# Fitting a helical minibinder to a MarR-type domain

A protein surface that mixes arginines with nonpolar groups poses a chemical problem. A binder must cover the nonpolar parts closely while leaving each charge either paired or in water. The target here was an HTH MarR-type domain-containing protein from Micrococcales, and the binder was a 69-residue design with two helices.

Target sequence: MNRTDVIPSLVLSAYALGRIAAQDAGNDAPAAQWRVLSLLEQAGSRRVGELAAAARTTQPGMTRLLGGLEREGLILRSPDPDDSRATVVDITAQGTSALAAWRAEFRDTLAPRFAALDDEEWAALTRAAEILAAHTATDRTGEPR

Starting binder: SKREEKERKLKILKRLMDELVEEFEEKAEELEESGDEEKIDKVTNKYLNEADDLYDEMDILKIEMMMEE

Modelled complex:
Amino acid sequence: MNRTDVIPSLVLSAYALGRIAAQDAGNDAPAAQWRVLSLLEQAGSRRVGELAAAARTTQPGMTRLLGGLEREGLILRSPDPDDSRATVVDITAQGTSALAAWRAEFRDTLAPRFAALDDEEWAALTRAAEILAAHTATDRTGEPR
Amino acid sequence: SKREEKERKLKILKRLMDELVEEFEEKAEELEESGDEEKIDKVTNKYLNEADDLYDEMDILKIEMMMEE
Repeated sequence: MNRTDVIPSLVLSAYALGRIAAQDAGNDAPAAQWRVLSLLEQAGSRRVGELAAAARTTQPGMTRLLGGLEREGLILRSPDPDDSRATVVDITAQGTSALAAWRAEFRDTLAPRFAALDDEEWAALTRAAEILAAHTATDRTGEPR
Repeated sequence: SKREEKERKLKILKRLMDELVEEFEEKAEELEESGDEEKIDKVTNKYLNEADDLYDEMDILKIEMMMEE
């Protein structure tokens, strides 16, 4: 594989892993739910419009998702102290716990596919993950560094 | 050519995404009048799952086109 294809190939493989995990998972919560909770955990409070953009959906779609998440106690909505017409979203402790449980299920679903890897193969994957993480980090505003 | 076929497929997927959004918004507004929160949540989750499938398919196609030079 030439060097110019390495990163695109890794991204395509990541899409495939995500699809496998979604098909095998035991709950019907949309992937957007977990992207929203993950962003809130990493970056802190966000406005609804910022979440909609990050989750690849419209503001009406995001508002309806957030309504369900709030009824489940996973997030809270409140007026923005700097603009009372805007709504700010925060993750709750229950939301953090739900996200952690989902991550554990994600790992358990994928684990059998990698059960036969040797130490050298795991070292290669670990190194690739470290490199990708270093080059995809975002700050608390959700922007790439 | 293969690139032209992928470009046509992207246009189709974009149109399907627009239709999905319109259908969801119409249904959701109807359900909100009823106040049935359980049905609103189910319709919303279904929409978000379908939208993700379309966006992922579009992203994969774009990446494949970039890899083909």

Every structure and outcome below came from computer prediction, and none was measured in a laboratory. Each round placed several mutations together on the template, the best design so far. Mutations always refer to the binder.

## Polar and aromatic contacts

Round 1 introduced F24Y/D56E/D59A. Binder Phe24 had rested on target Gly61 and Arg64, while Asp56 and Asp59 both touched target Tyr15 and paired with Arg56. The set was predicted to be neutral for binding, so the template stayed. Tyr24 hydrogen-bonded to target Arg64, Glu56 paired with Arg19, and Ala59 kept only the packing on Tyr15. New polar contacts, including one from binder Glu25 to target Arg64, may have offset those lost.

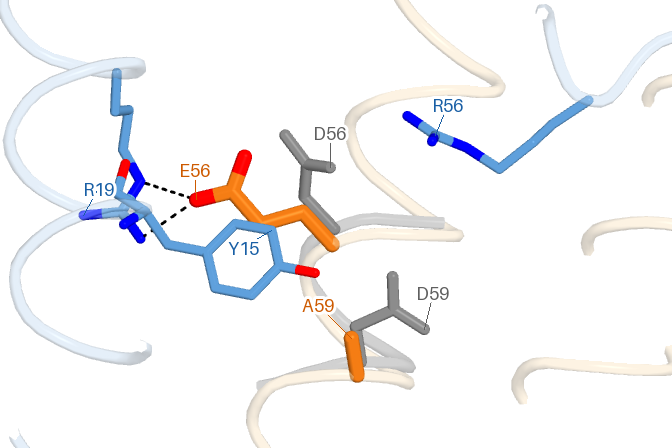
D56E and D59A beside target Tyr15, Arg19 and Arg56, with old side chains gray, new ones orange and target residues blue. In every panel, a dashed line is a polar contact in that particular model; the text follows the consensus of the predictions, so the two can differ.

Round 2, F24E/E37M/Y55I, changed Phe24 again, along with Glu37, which formed a salt bridge to target Arg71, and Tyr55, which lay against target Arg56. Compared with the template, it was predicted to preserve affinity and was not adopted. Glu24 paired with target Arg64, and Met37 and Ile55 still packed on their arginines. Arginine's hydrocarbon stem can accept nonpolar neighbors, which may explain the tolerance.

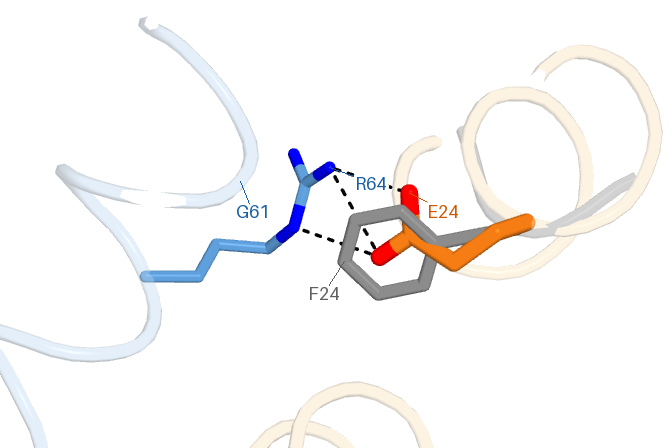
F24E with target Gly61 and Arg64.

Round 3, E37W/D41L/D59F, replaced both acids paired with target Arg71, plus Asp59 beside target Tyr15. Predicted affinity fell sharply. Trp37 packed on target Arg71, Leu41 on Gly68, and Phe59 on Val11 and Tyr15, while binder Ile63 lost target Val11. Leaving Arg71 without an acid was a likely cost, and the ring at 59 may have crowded a site that had accepted alanine.

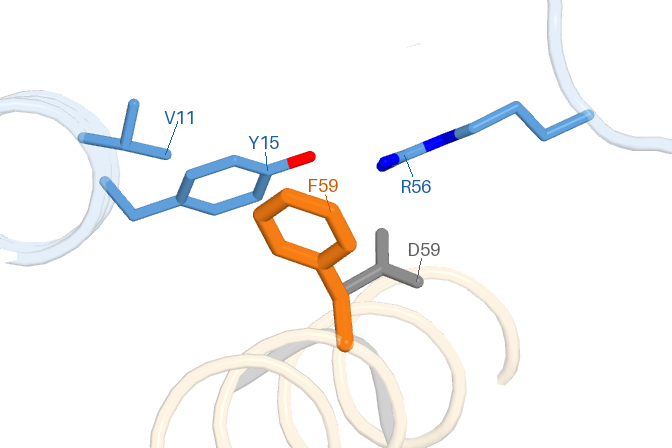
D59F with target Val11, Tyr15 and Arg56.

Round 4 brought E32N/D52S/Y55H. Glu32 had paired with target Arg64, Asp52 with target Arg35 and Arg56, and Tyr55 had packed on the latter. The combination was computed to be neutral for binding and was left behind. The salt bridges from 32 and 52 vanished, as did that from binder Asp56, while His55 hydrogen-bonded to the backbone of target Arg56. These charge pairs apparently contributed little net benefit, perhaps because water competes well for exposed charges.

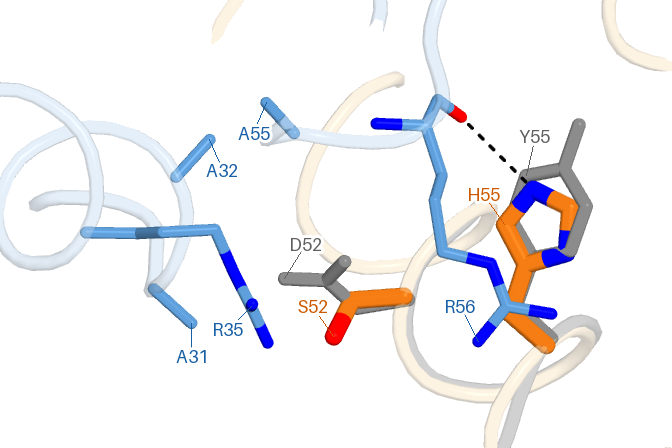
D52S and Y55H with target Ala31, Arg35 and Arg56.

## The target's first helix and the Arg64 flank

Round 5 tested E29K/E32Q/M67F. Glu29 had grazed target Arg64, Glu32 had paired with it, and Met67 had covered target Asp5 and Pro8. The variant was predicted to bind more weakly than the template. Phe67 kept the same partners, while Lys29 and Gln32 only brushed the arginine. Since round 4 had tolerated losing Glu32, the added positive charge or the rigid ring may have mattered more.

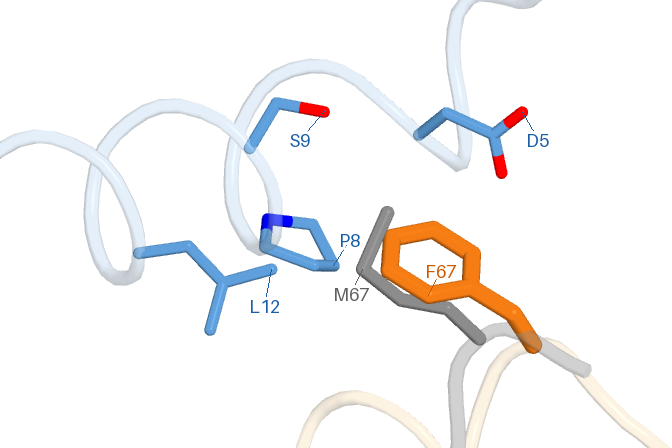
M67F with target Asp5, Pro8, Ser9 and Leu12.

Round 6, E32P/D52F/I60P, altered the salt-bridging Glu32 and Asp52, and also Ile60, which sat on target Leu12 and Tyr15. Modelled affinity dropped steeply. Pro32 made no stable contact, Phe52 packed on target Ala32, Arg35 and Ala55, and the proline at 60 kept only Tyr15. Proline lacks the backbone hydrogen a helix needs, so placing one in each binder helix probably distorted the scaffold.

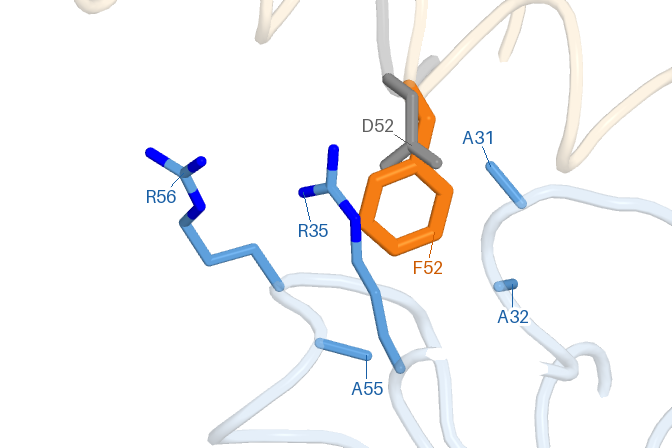
D52F with target Ala32, Arg35, Ala55 and Arg56.

Round 7 made E25V/A28Q/I63V. Glu25 had skimmed target Thr58 and Pro60, Ala28 had packed on Arg64, and Ile63 on Pro8, Val11 and Leu12. The set was predicted to be unfavorable for binding. The shorter Val63 lost target Val11, Val25 made no lasting contact, and Gln28 left target Arg64. Binder Glu37 switched from target Arg71 to Arg64, suggesting that the fit had shifted.

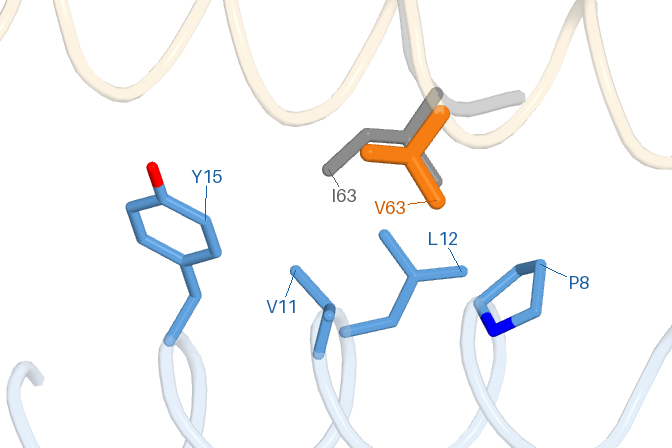
I63V with target Pro8, Val11, Leu12 and Tyr15.

Round 8, E37L/D41E/T44D, changed the partners of target Arg71 and also Thr44, which packed on target Arg64 and Leu65. Relative to the template, it was expected to reduce affinity. Asp44 paired with target Arg64 but lost Leu65, Leu37 had no consistent partner, and Glu41 approached target Glu72. Like-charge repulsion and poorer nonpolar packing plausibly outweighed the new salt bridge.

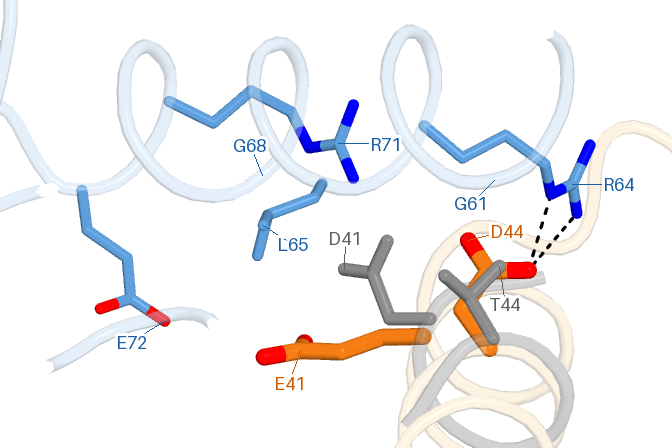
T44D and D41E with target Arg64, Leu65, Arg71 and Glu72.

Round 9, E32Q/D41P/D56S, replaced acids paired with target Arg64, Arg71 and Arg56, respectively. Predicted affinity went down greatly. All those pairings disappeared, along with the salt bridges from unchanged binder Glu37 and Asp52, although Ser56 still touched target Tyr15. The proline may have disturbed the second helix and spread the damage.

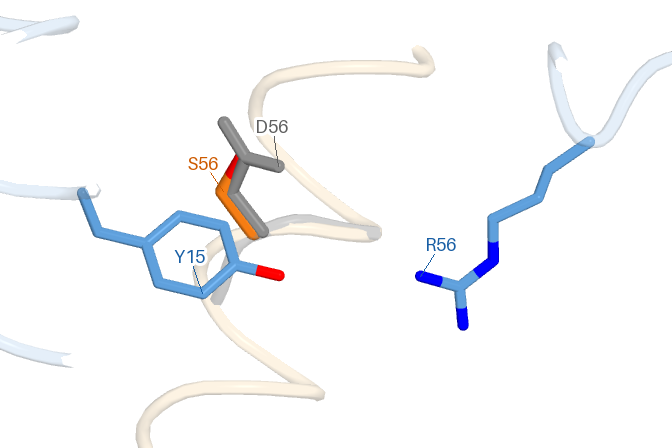
D56S with target Tyr15 and Arg56.

## Packing along the binder's second helix

Round 10 introduced D59Y/I60W/E64M. Asp59 had engaged target Tyr15 and Arg56, Ile60 had covered Leu12 and Tyr15, and Glu64 had grazed Leu12. The change was computed to be unfavorable for binding. Neither new ring packed on target Tyr15, Met64 found no partner, and binder Ile63 lost target Pro8 and Val11. The larger side chains probably held the helix away from this patch.

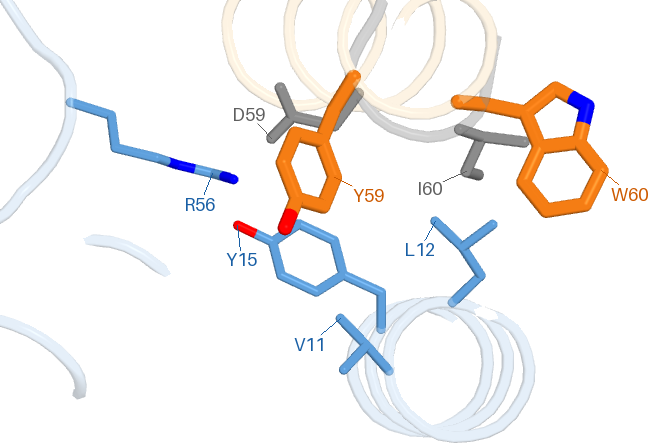
I60W and D59Y with target Val11, Leu12, Tyr15 and Arg56.

Round 11 tried F24L/D41S/L48I. Phe24 had rested on target Gly61 and Arg64, Asp41 had paired with Arg71, and Leu48 had nestled among Pro30, Ala32, Thr57 and Leu65. The variant was predicted to have lower affinity than the template. Leu24 lost contact, Ser41 hydrogen-bonded to target Arg71, and Ile48 kept only Leu65. Binder Tyr47 also lost its hydrogen bond to target Thr57. Isoleucine branches closer to the backbone than leucine and probably filled the pocket less well.

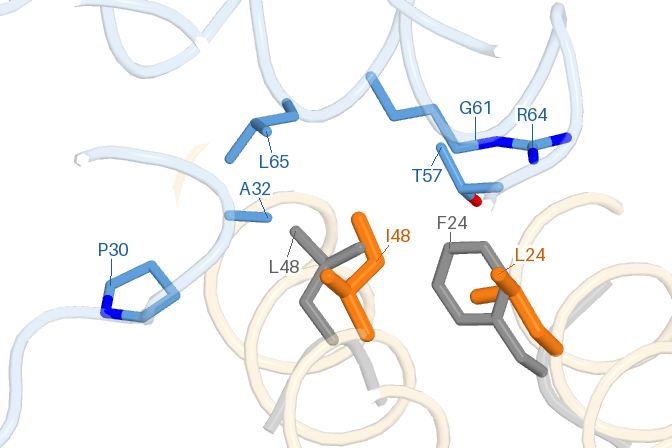
L48I and F24L with target Pro30, Ala32, Thr57, Gly61, Arg64 and Leu65.

Round 12 combined E37L/I40V/Y55L. Glu37 had paired with target Arg71, Ile40 had lacked a steady partner, and Tyr55 had leaned on target Arg56. Modelled affinity went up, and this variant became the template. Leu37, Val40 and Leu55 packed on target Arg71, Arg64 and Arg56, respectively. Aliphatic groups plausibly suited the arginine stems, and unlike in round 8, Leu37 came with Asp41 and Thr44 intact. No mutation could be credited alone.

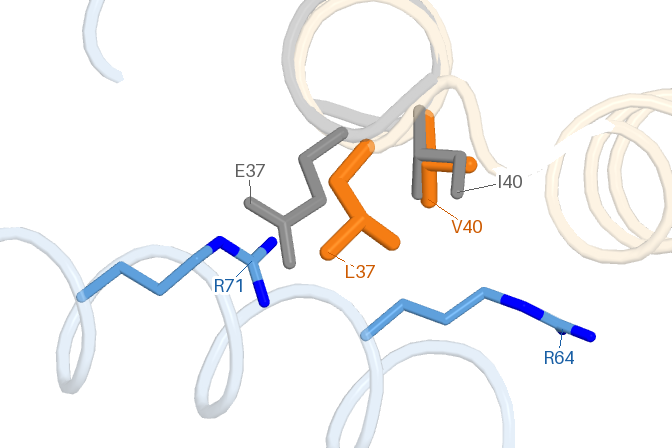
E37L and I40V with target Arg64 and Arg71.

Round 13 applied L48I/N49H/E64D. Leu48 had filled its pocket, Asn49 had packed on target Pro30 and hydrogen-bonded to the Asp28 backbone, and Glu64 had grazed target Leu12. The set was predicted to be unfavorable for binding. Ile48 lost target Ala32 and Thr57, His49 lost the hydrogen bond and most of its packing, and Asp64 remained peripheral. As in round 11, poorer filling at 48 was a likely contributor.

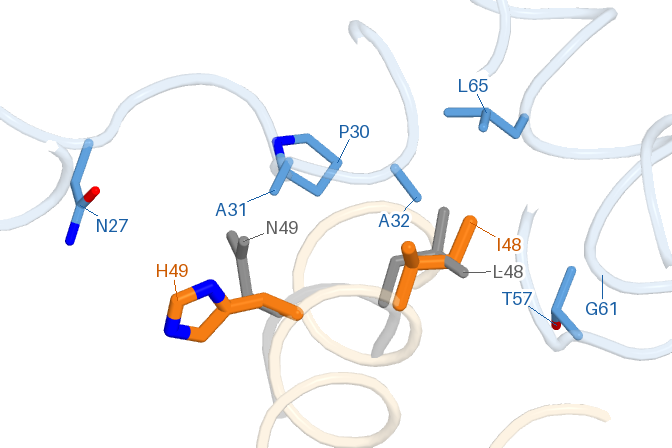
L48I and N49H with target Pro30, Ala32, Thr57 and Leu65.

## Around target Arg56, Thr58 and Arg64

Round 14 made E25D/D52N/L61T. In the template, Glu25 hydrogen-bonded to target Thr58, Asp52 paired with Arg35 and Arg56, and Leu61 had no stable target contact. The mutations were predicted to enhance affinity and were carried forward. Asp25 paired with target Arg64, and binder Val21 gained packing on target Thr58. Thr61 stayed out of contact, Asn52 only brushed target Ala31, and binder Asp56 lost its salt bridge. A better-seated first helix may have contributed, but the contacts did not fully explain the gain.

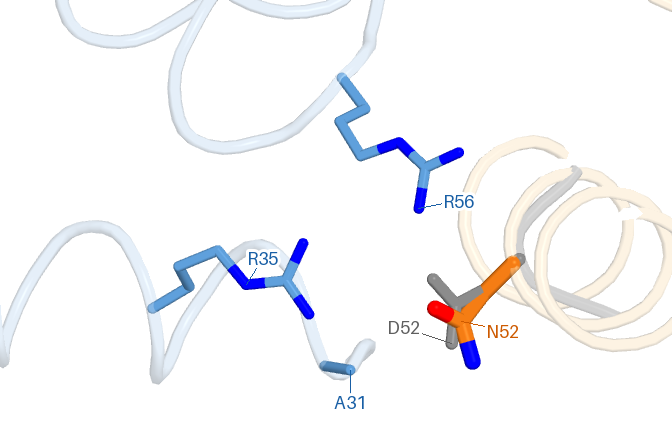
D52N with target Ala31, Arg35 and Arg56.

Round 15, D25N/N52S/E64K, changed Asp25, paired with target Arg64, and Asn52 and Glu64, which skimmed target Ala31 and Leu12. Predicted affinity held steady, and the template was retained. Asn25 hydrogen-bonded to target Arg64, while Ser52 and Lys64 remained marginal. A neutral hydrogen bond apparently could stand in for the salt bridge.

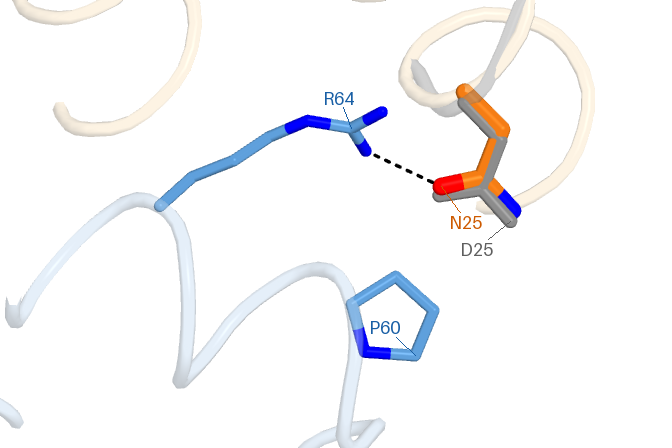
D25N with target Pro60 and Arg64.

Round 16 introduced F24E/N45F/L55F. Phe24 had packed on target Gly61 and Arg64, Asn45 on Pro30, and Leu55 on Arg56. The set was predicted to be highly unfavorable for binding. No reliable bound arrangement emerged, so new contacts could not be assigned. Round 2 had tolerated Glu24, and position 55 had accepted other rings, making Phe45 a suspect, though an unproven one.

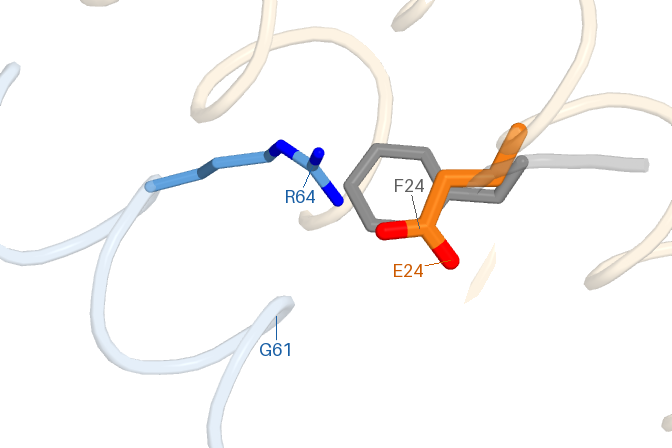
F24E with target Gly61 and Arg64, the variant laid onto the earlier design's pose.

Round 17 tested E29V/Y47H/D56N. Glu29 had grazed target Arg64, Tyr47 had hydrogen-bonded to Thr57, and Asp56 had packed on Tyr15. Compared with the template, the variant was expected to lose affinity. Val29 and Asn56 kept similar contacts, but His47 bonded to target Thr58 instead, and binder Leu55 left target Arg56. The shorter ring may have drawn the binder into a less suitable position.

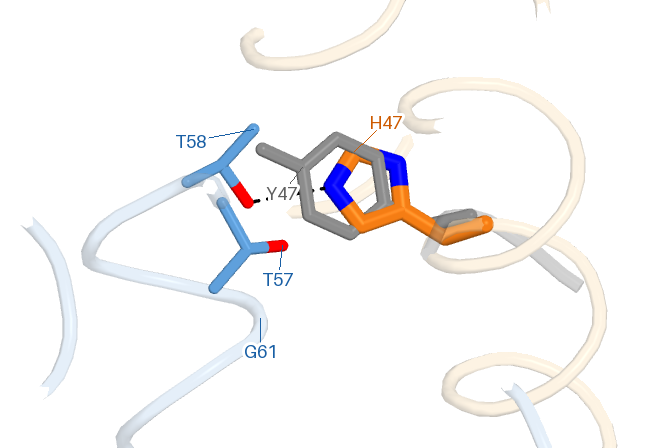
Y47H with target Thr57, Thr58 and Gly61.

## The interface as a whole

The best design came from round 14 and carried E25D/E37L/I40V/D52N/Y55L/L61T. Its interface was modelled with confidence, and it was predicted to bind far better than the starting design.

Final binder: SKREEKERKLKILKRLMDELVEEFDEKAEELEESGDLEKVDKVTNKYLNEANDLLDEMDITKIEMMMEE

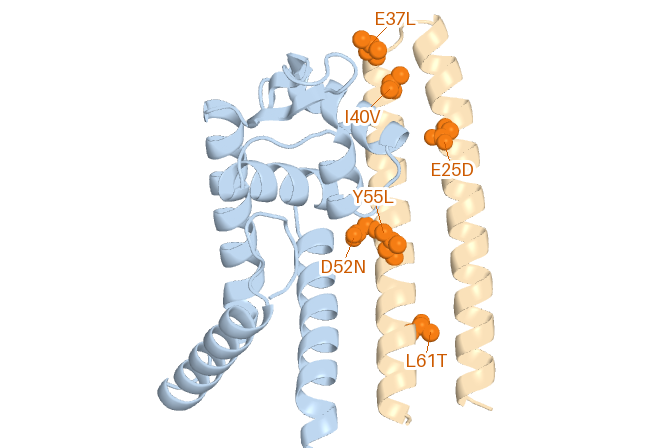
The final complex, with the target pale blue, the binder pale orange and side chains that differ from the start as orange spheres.

The predictions favored closely fitted nonpolar contacts along the binder's second helix: Leu48 in the target's Pro30, Ala32, Thr57 and Leu65 pocket, Thr44 against Leu65, and Ile60, Ile63 and Met67 along the target's first helix. Around these, they favored keeping the hydrogen bonds of binder Tyr47 and Asn49, a compact residue at 59, and Asp41 paired with target Arg71.

Elsewhere, the target's arginines did not always need a counter-charge. The favored design placed leucines at 37 and 55 against them, a small neutral polar residue at 52, and Phe24, Ala28 and a short polar residue at 25 beside target Arg64.

Although no mutation was tested alone, the predictions argued against helix prolines, large rings at 45, 59 or 60, isoleucine at 48, a shorter side chain at 63, and a longer acid at 41 that approaches target Glu72.